Design review of a nanobody against a Pantoea toxin

Target, a Pantoea toxin or one domain of it: MTLKISQEAQEDIHDIRRYTAKNWGKAKAIEYILQLQLTMKTLEKSPQLGIERDEIRAGARSFPCGRHIIFYRALADGIVVTAVLGQLQDPKRHL

Starting nanobody: QVQLVESGGGLVQAGGSLRLSCAASGSISGFNLMGWYRQAPGKQRELVAVILLSFFREYADSVEGRSTISSDNAKNTVYLQLSSLKPEDTAVYYCNARITDPYDGGAEREYWGQGTQVTVSS

Modelled complex:
Amino acid sequence: MTLKISQEAQEDIHDIRRYTAKNWGKAKAIEYILQLQLTMKTLEKSPQLGIERDEIRAGARSFPCGRHIIFYRALADGIVVTAVLGQLQDPKRHL
Amino acid sequence: QVQLVESGGGLVQAGGSLRLSCAASGSISGFNLMGWYRQAPGKQRELVAVILLSFFREYADSVEGRSTISSDNAKNTVYLQLSSLKPEDTAVYYCNARITDPYDGGAEREYWGQGTQVTVSS
């Protein structure tokens, strides 16, 4: 099983951590990032759970988590997370 | 069942450095979180540092800028490097690991080490 996180998605997660820590403290930020990680591990095991988003990029899928949407592509044995965007962000600019 | 064993504690003068190690009895690649907590006499156990998603690190404000958490998956070990130590860093330091199974009702398993004493003299 393979869970890869692109550099762009890592920056998205870092921004989420920074925003959450500033507004609600580090303990809340840690728990929220754990929620994202758990969801990504679920998608790694069952990549078909996300909605197909071929209109954005061929092979793209998305799955909601908290106030964000995880964008990813399936691999032969897992996924690569390509972005983690707020619900109002434009996915085409970040994929 | 996972066991966590801390080492590297001891007595050090203020301004000095220590590297704490936490060896796990199994692979750490499957953990959701590993980290370090500490408890000083008369105080509650508090976060020191955690590592998530292999690239995310978070630190308590009291040690930010003078501590580094890292891992070595080949050795199943997590490290905490402390520098510029102060008497207020004196505490028992505990290694912590958390695993959450999303397919079994989200059951969380949490493991703690026995602790290693760090004493910083002035």

The site was largely helical, with hydrophobic target residues I5, I13, I30 and L34 alongside the basic R17, K26, K41 and K45. The starting binder's CDR2 covered much of the hydrophobic surface, its CDR1 backbone hydrogen-bonded to target Q37 and K41, and its CDR3 reached target E31, L38 and K45. Numbering is sequential along each chain and follows no antibody scheme. All structures and outcomes were computed, and none was tested experimentally.

In trial 1, L53F/G106L did not alter the predicted association relative to the starting design, the first incumbent. In CDR2, F53 kept leucine's contacts with target I13 and Q37 and added I5, I33 and M40. In CDR3, L106 reached target T42, but contacts with target L38 and K45 disappeared, possibly offsetting the gains.

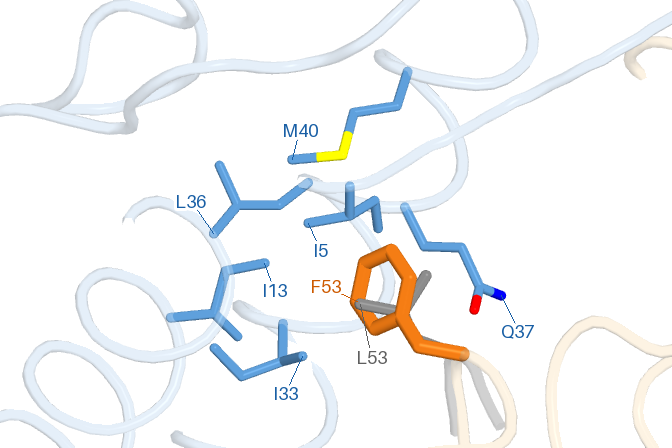
L53F is shown with the old side chain in gray, the new one in orange, and target residues including I5, I13 and M40 in blue. Here and below, any dashes link polar atoms that lie close in one sampled model; the description keeps to bonds found in a majority of the models.

In trial 2, the L53F/E58D variant preserved the modelled interaction, and the incumbent stayed. F53 again reached further, while the shorter D58 in CDR2 kept a salt bridge to target R17 but lost K26 and I30. The two effects may have cancelled.

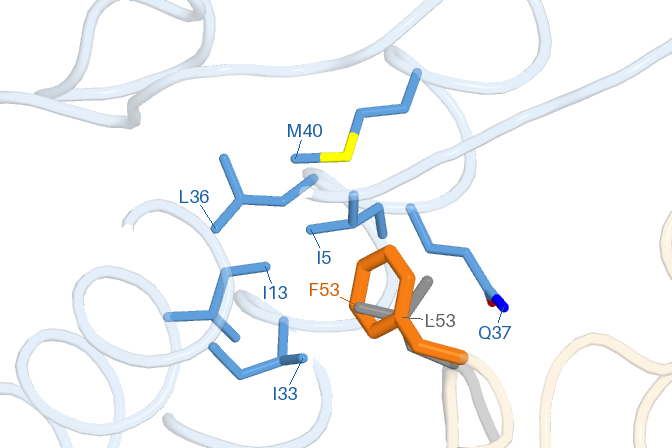
L53F is shown among target I5, I13, I33, Q37 and M40.

In trial 3, L53F/E58I/G105P brought a gain in predicted affinity and became the incumbent. F53 made its broader contacts, I58 gave up glutamate's salt bridges but lay against target R17, K26 and I30, and P105 in CDR3 met target K41 and K45 where glycine had no stable partner. The nonpolar stems of arginine and lysine could explain why hydrophobic partners suited them, though no mutation was isolated.

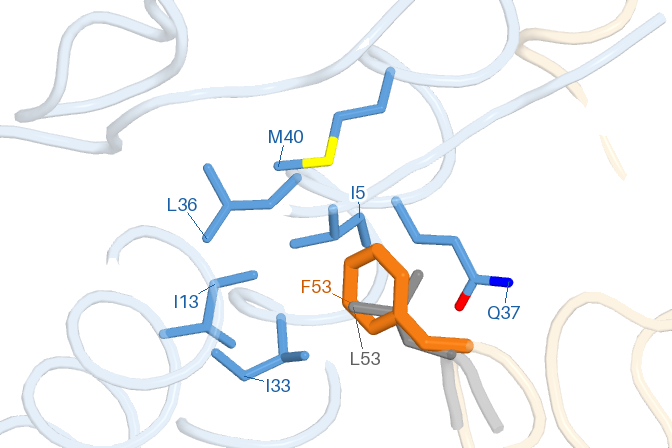
L53F is shown beside target I13, I33, L36 and Q37.

Carrying F53L/I58E/A107S, the trial 4 design was predicted to be a weaker binder than the incumbent. L53 lost target I33 and M40, E58 regained a salt bridge to target R17, and S107 in CDR3 lost a glancing contact with target L38. Since P105 remained, the earlier gain probably depended at least partly on the CDR2 pair.

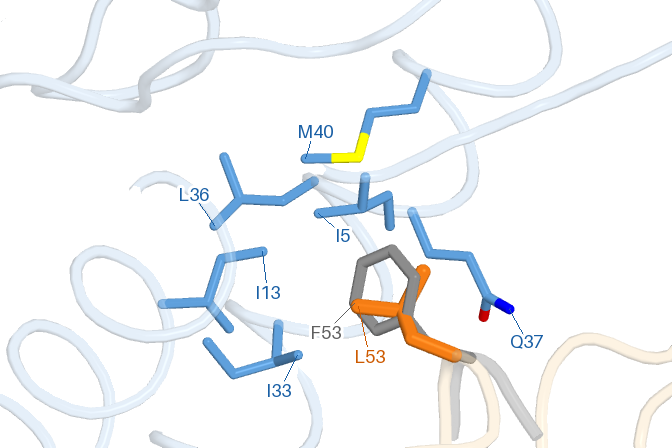
F53L is shown with target I5, I13, I33 and M40.

In trial 5, L52E/F55I/P105A made for a worse binder in the model. In CDR2, E52 hydrogen-bonded to the backbone of target L34 but put a charge against I30 and I33, while I55 still touched target Q10. A105 only grazed the target. Partial burial of an acid and the loss of proline's packing were both plausible costs.

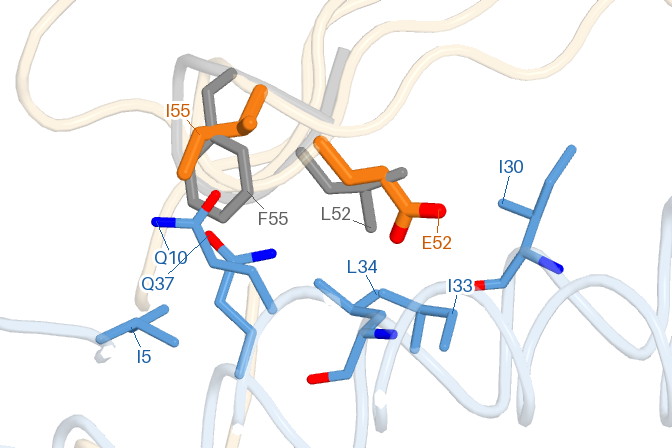
L52E and F55I are shown with target Q10, I30, I33 and L34.

With L52Y/F55Y/F56L in trial 6, binding was expected to decrease sharply relative to the incumbent. The variant could not be placed reliably, so its contacts were unknown. L52 had rested on target I33 and L34, and F56 on target I13, H14, R17 and I33, so added bulk at 52 or a missing ring at 56 may have spoiled the CDR2 fit.

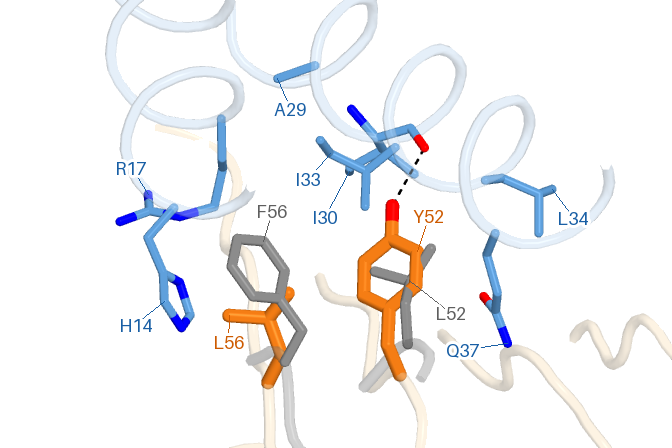
L52Y and F56L are shown with target H14, R17, I33 and L34.

In trial 7, N32K/L52R/G106N greatly weakened the predicted association, leaving no trustworthy binding mode. N32 in CDR1 had hydrogen-bonded to target Q37 and K41, whereas G106 had hardly participated. A lysine near target K41 and an arginine against target I33 and L34 were likely mismatches.

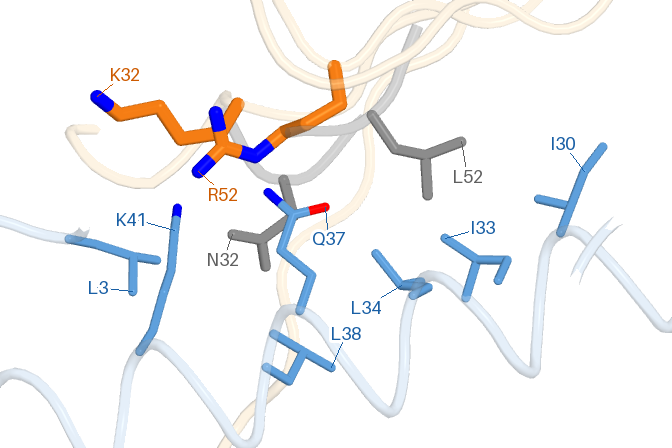
N32K and L52R, laid onto the earlier design's pose, are shown with target I33, L34, Q37 and K41.

In trial 8, the F56D/I58W/Y59E variant had a much weaker modelled interaction. D56 formed a salt bridge with target R17 but abandoned I13 and I33. W58 spread onto target A21 and A29, and E59 lost the backbone hydrogen bond to target K26. The new contacts apparently could not replace those given up.

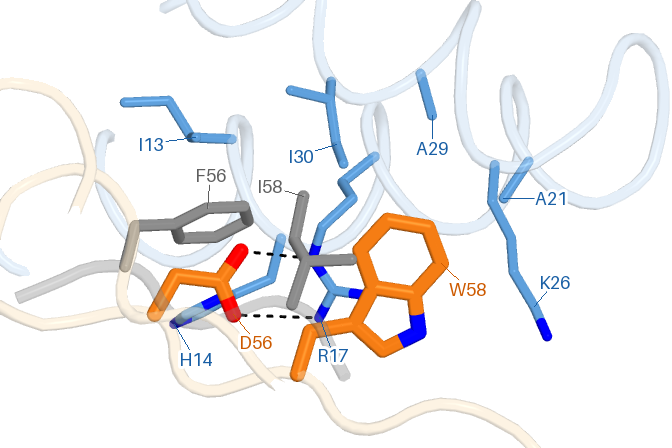
I58W and F56D are shown with target H14, R17, A21, K26 and I30.

As a result of F53T/I58S in trial 9, much predicted affinity was lost, and no reliable complex emerged. Both CDR2 positions exchanged hydrophobic side chains for small polar ones, probably too short to cover the target surfaces around I13 and I30.

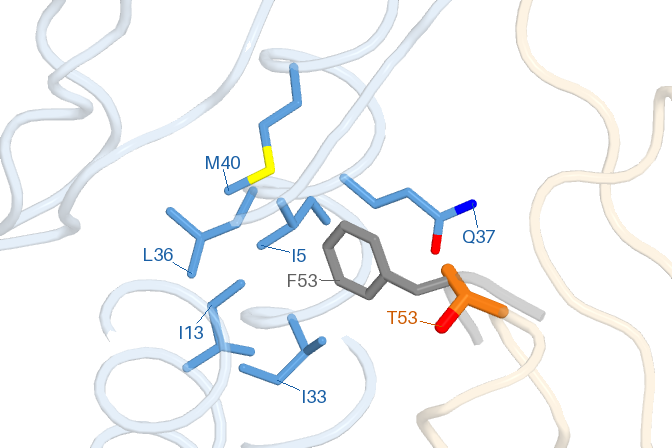
F53T is shown with target I5, I13, I33 and M40.

Carrying L33W/L52I, the trial 10 design was predicted to bind far more weakly than the incumbent and had no dependable placement. Binder L33 in CDR1 had only brushed target I30 and L34. Tryptophan may have been too large there, or the branching of I52 may have fitted poorly, but the two could not be separated.

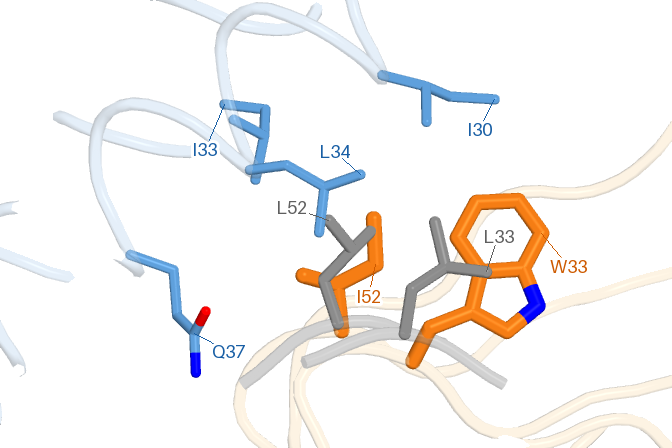
L52I and L33W are shown with target I30, I33, L34 and Q37.

In trial 11, F55W/G106L made for a better predicted binder and became the incumbent. The larger ring of W55 extended from target Q10 to I13, and L106 settled against target T42, which glycine had only skimmed. Either addition of nonpolar surface could have helped, although G106L had also been part of the neutral trial 1.

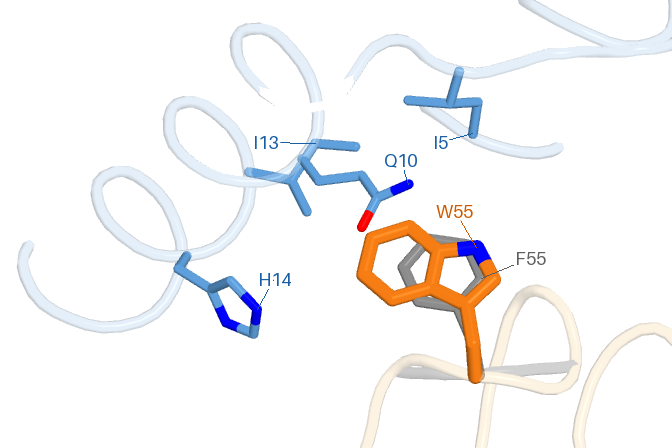
F55W is shown with target I5, Q10, I13 and H14.

With R98H/L106D in trial 12, binding was expected to stay level, and the incumbent was retained. In CDR3, H98 lost the salt bridge to target E31 but kept L34, D106 left target T42, and binder E108 picked up target L38. Neither lost contact appeared essential.

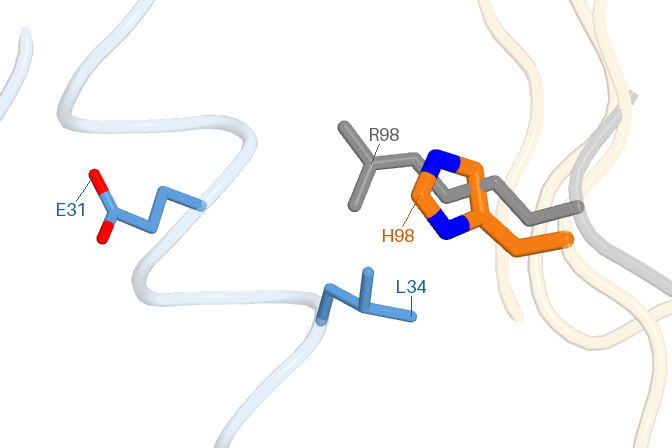
R98H is shown with target E31 and L34.

In trial 13, Y59F/P105A left the predicted association unaltered and was not carried forward. Binder position 59 bonded to target K26 through its backbone, which presumably made the hydroxyl dispensable. A105 maintained proline's contact with target K45.

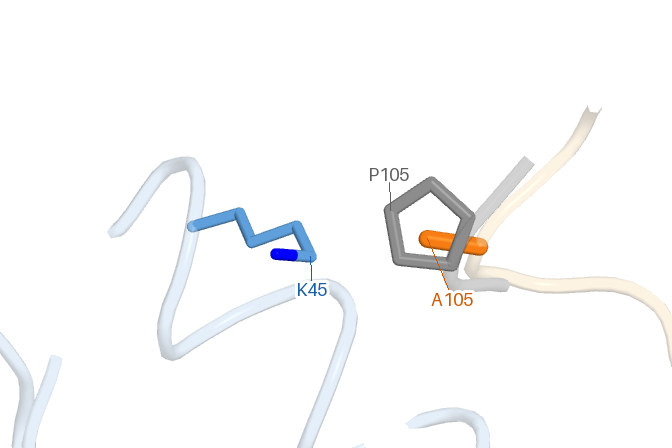
P105A is shown beside target K45.

In trial 14, the F53W/A107K variant strengthened the modelled interaction and became the incumbent. W53 covered target I5, I13, I33 and Q37, though not M40 in this model, and K107, like alanine, had no lasting contact. Nearby, W55 gained target H14 and I58 gained target A29, while other contacts lapsed. The contacts did not clearly explain the improvement.

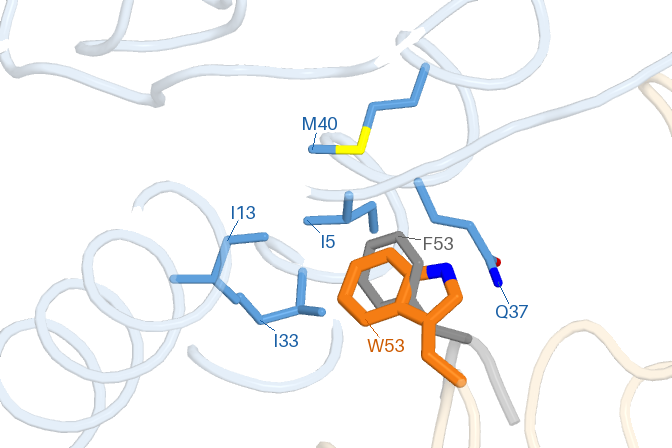
F53W is shown with target I5, I13, I33, Q37 and M40.

As a result of R57T/R98H/L106T in trial 15, predicted affinity was gained, and all three mutations entered the incumbent. T57 in CDR2 stayed marginal to target R17, H98 kept target L34, and T106 traded target L38 and K41 for a light touch on T42. The backbone of binder F31 gained hydrogen bonds to target Q37 and K41 as N32 and P105 lost theirs, so the benefit may have come indirectly from loop adjustment.

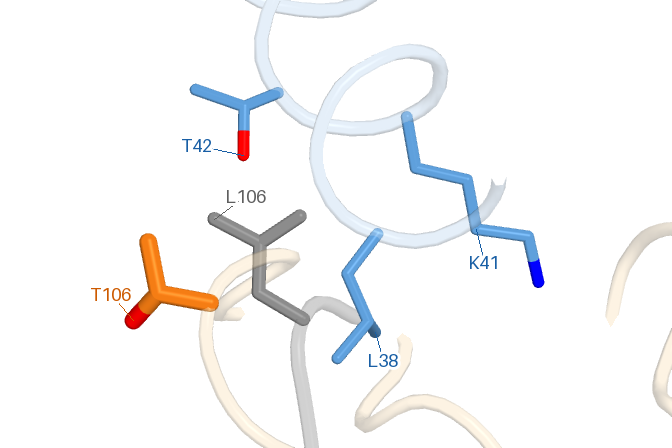
L106T is shown with target L38, K41 and T42.

Carrying F56Y/T100N, the trial 16 design was predicted to be a far weaker binder than the incumbent. Y56 retained phenylalanine's partners, added target H14 and hydrogen-bonded to target R17. In CDR3, N100 kept the hydrogen bond to target K41 but lost threonine's packing against it. These modest changes did not account for so large a drop.

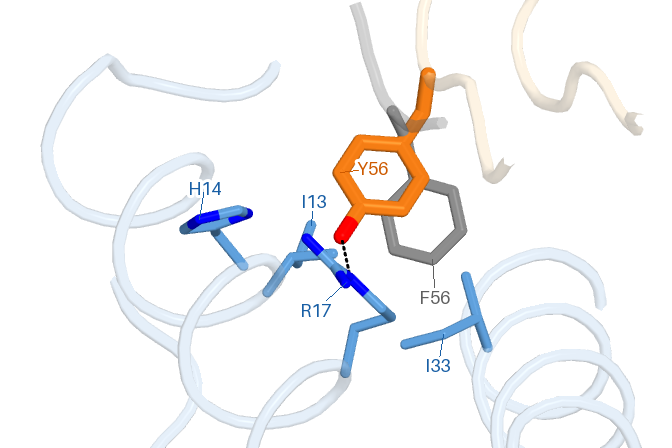
F56Y is shown with target I13, H14, R17 and I33.

In trial 17, N32K/L33K/P105K made for a much worse binder in the model. K32 lost the hydrogen bond to target K41, K33 stayed on target L34, and K105 held target K45 but left K41 and T42. Binder F31 also lost its backbone bonds. Repulsion between the added lysines and target K41 and K45 was a plausible cause.

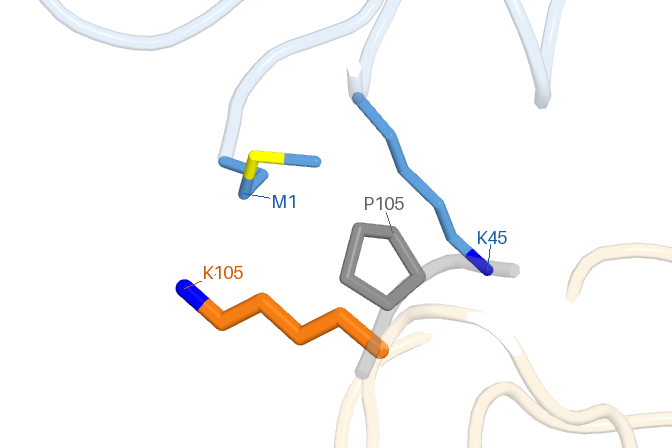
P105K is shown with target M1 and K45, with the old binder laid onto the new pose.

With L52F/F56Y/T100L in trial 18, binding was expected to fall steeply relative to the incumbent. F52 added target I30, I33 and L34, but Y56 left target I33 while hydrogen-bonding to H14, and L100 could not hydrogen-bond to target K41. Binder F31 and N32 also lost their bonds to that lysine, which may have outweighed the extra packing.

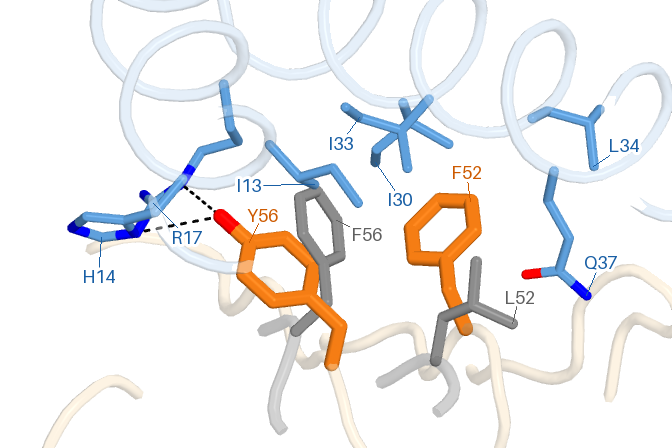
F56Y and L52F are shown with target H14, R17, I30, I33 and L34.

The best design came from trial 15 and carried L53W/F55W/R57T/E58I/R98H/G105P/G106T/A107K. It had a confidently modelled interface and was predicted to bind far better than the start.

Final sequence: QVQLVESGGGLVQAGGSLRLSCAASGSISGFNLMGWYRQAPGKQRELVAVILWSWFTIYADSVEGRSTISSDNAKNTVYLQLSSLKPEDTAVYYCNAHITDPYDPTKEREYWGQGTQVTVSS

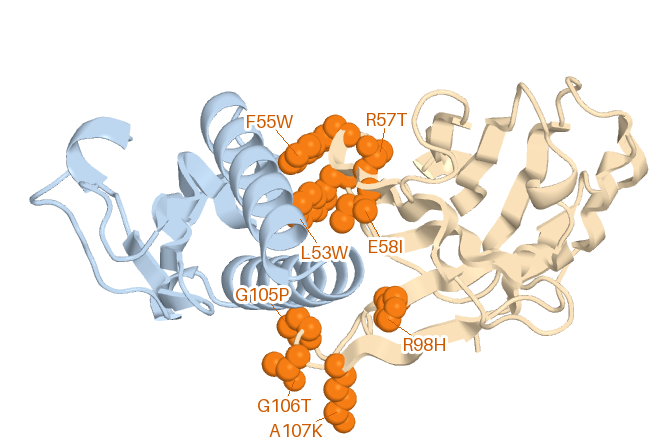
The final complex is shown with the target in pale blue, the binder in pale orange, and side chains that differ from the start as orange spheres.

The predictions favored a hydrophobic, aromatic CDR2: tryptophans at 53 and 55 over target I5 and I13, phenylalanine at 56 against target I13, R17 and I33, and isoleucine at 58 along target R17, K26 and I30. They also favored hydrogen bonds to target K41 from the binder's F31 backbone, N32 and T100, with proline or alanine at 105 beside target K45. The salt bridge to target E31 was dispensable.

The predictions disfavored small polar residues at binder positions 53 and 58, and added lysines near target K41 and K45. Every variant that replaced binder N32, L33, L52, F56 or T100 fared worse. Those mutations always came with others, so the individual costs remained uncertain, but keeping these residues was the better-supported choice.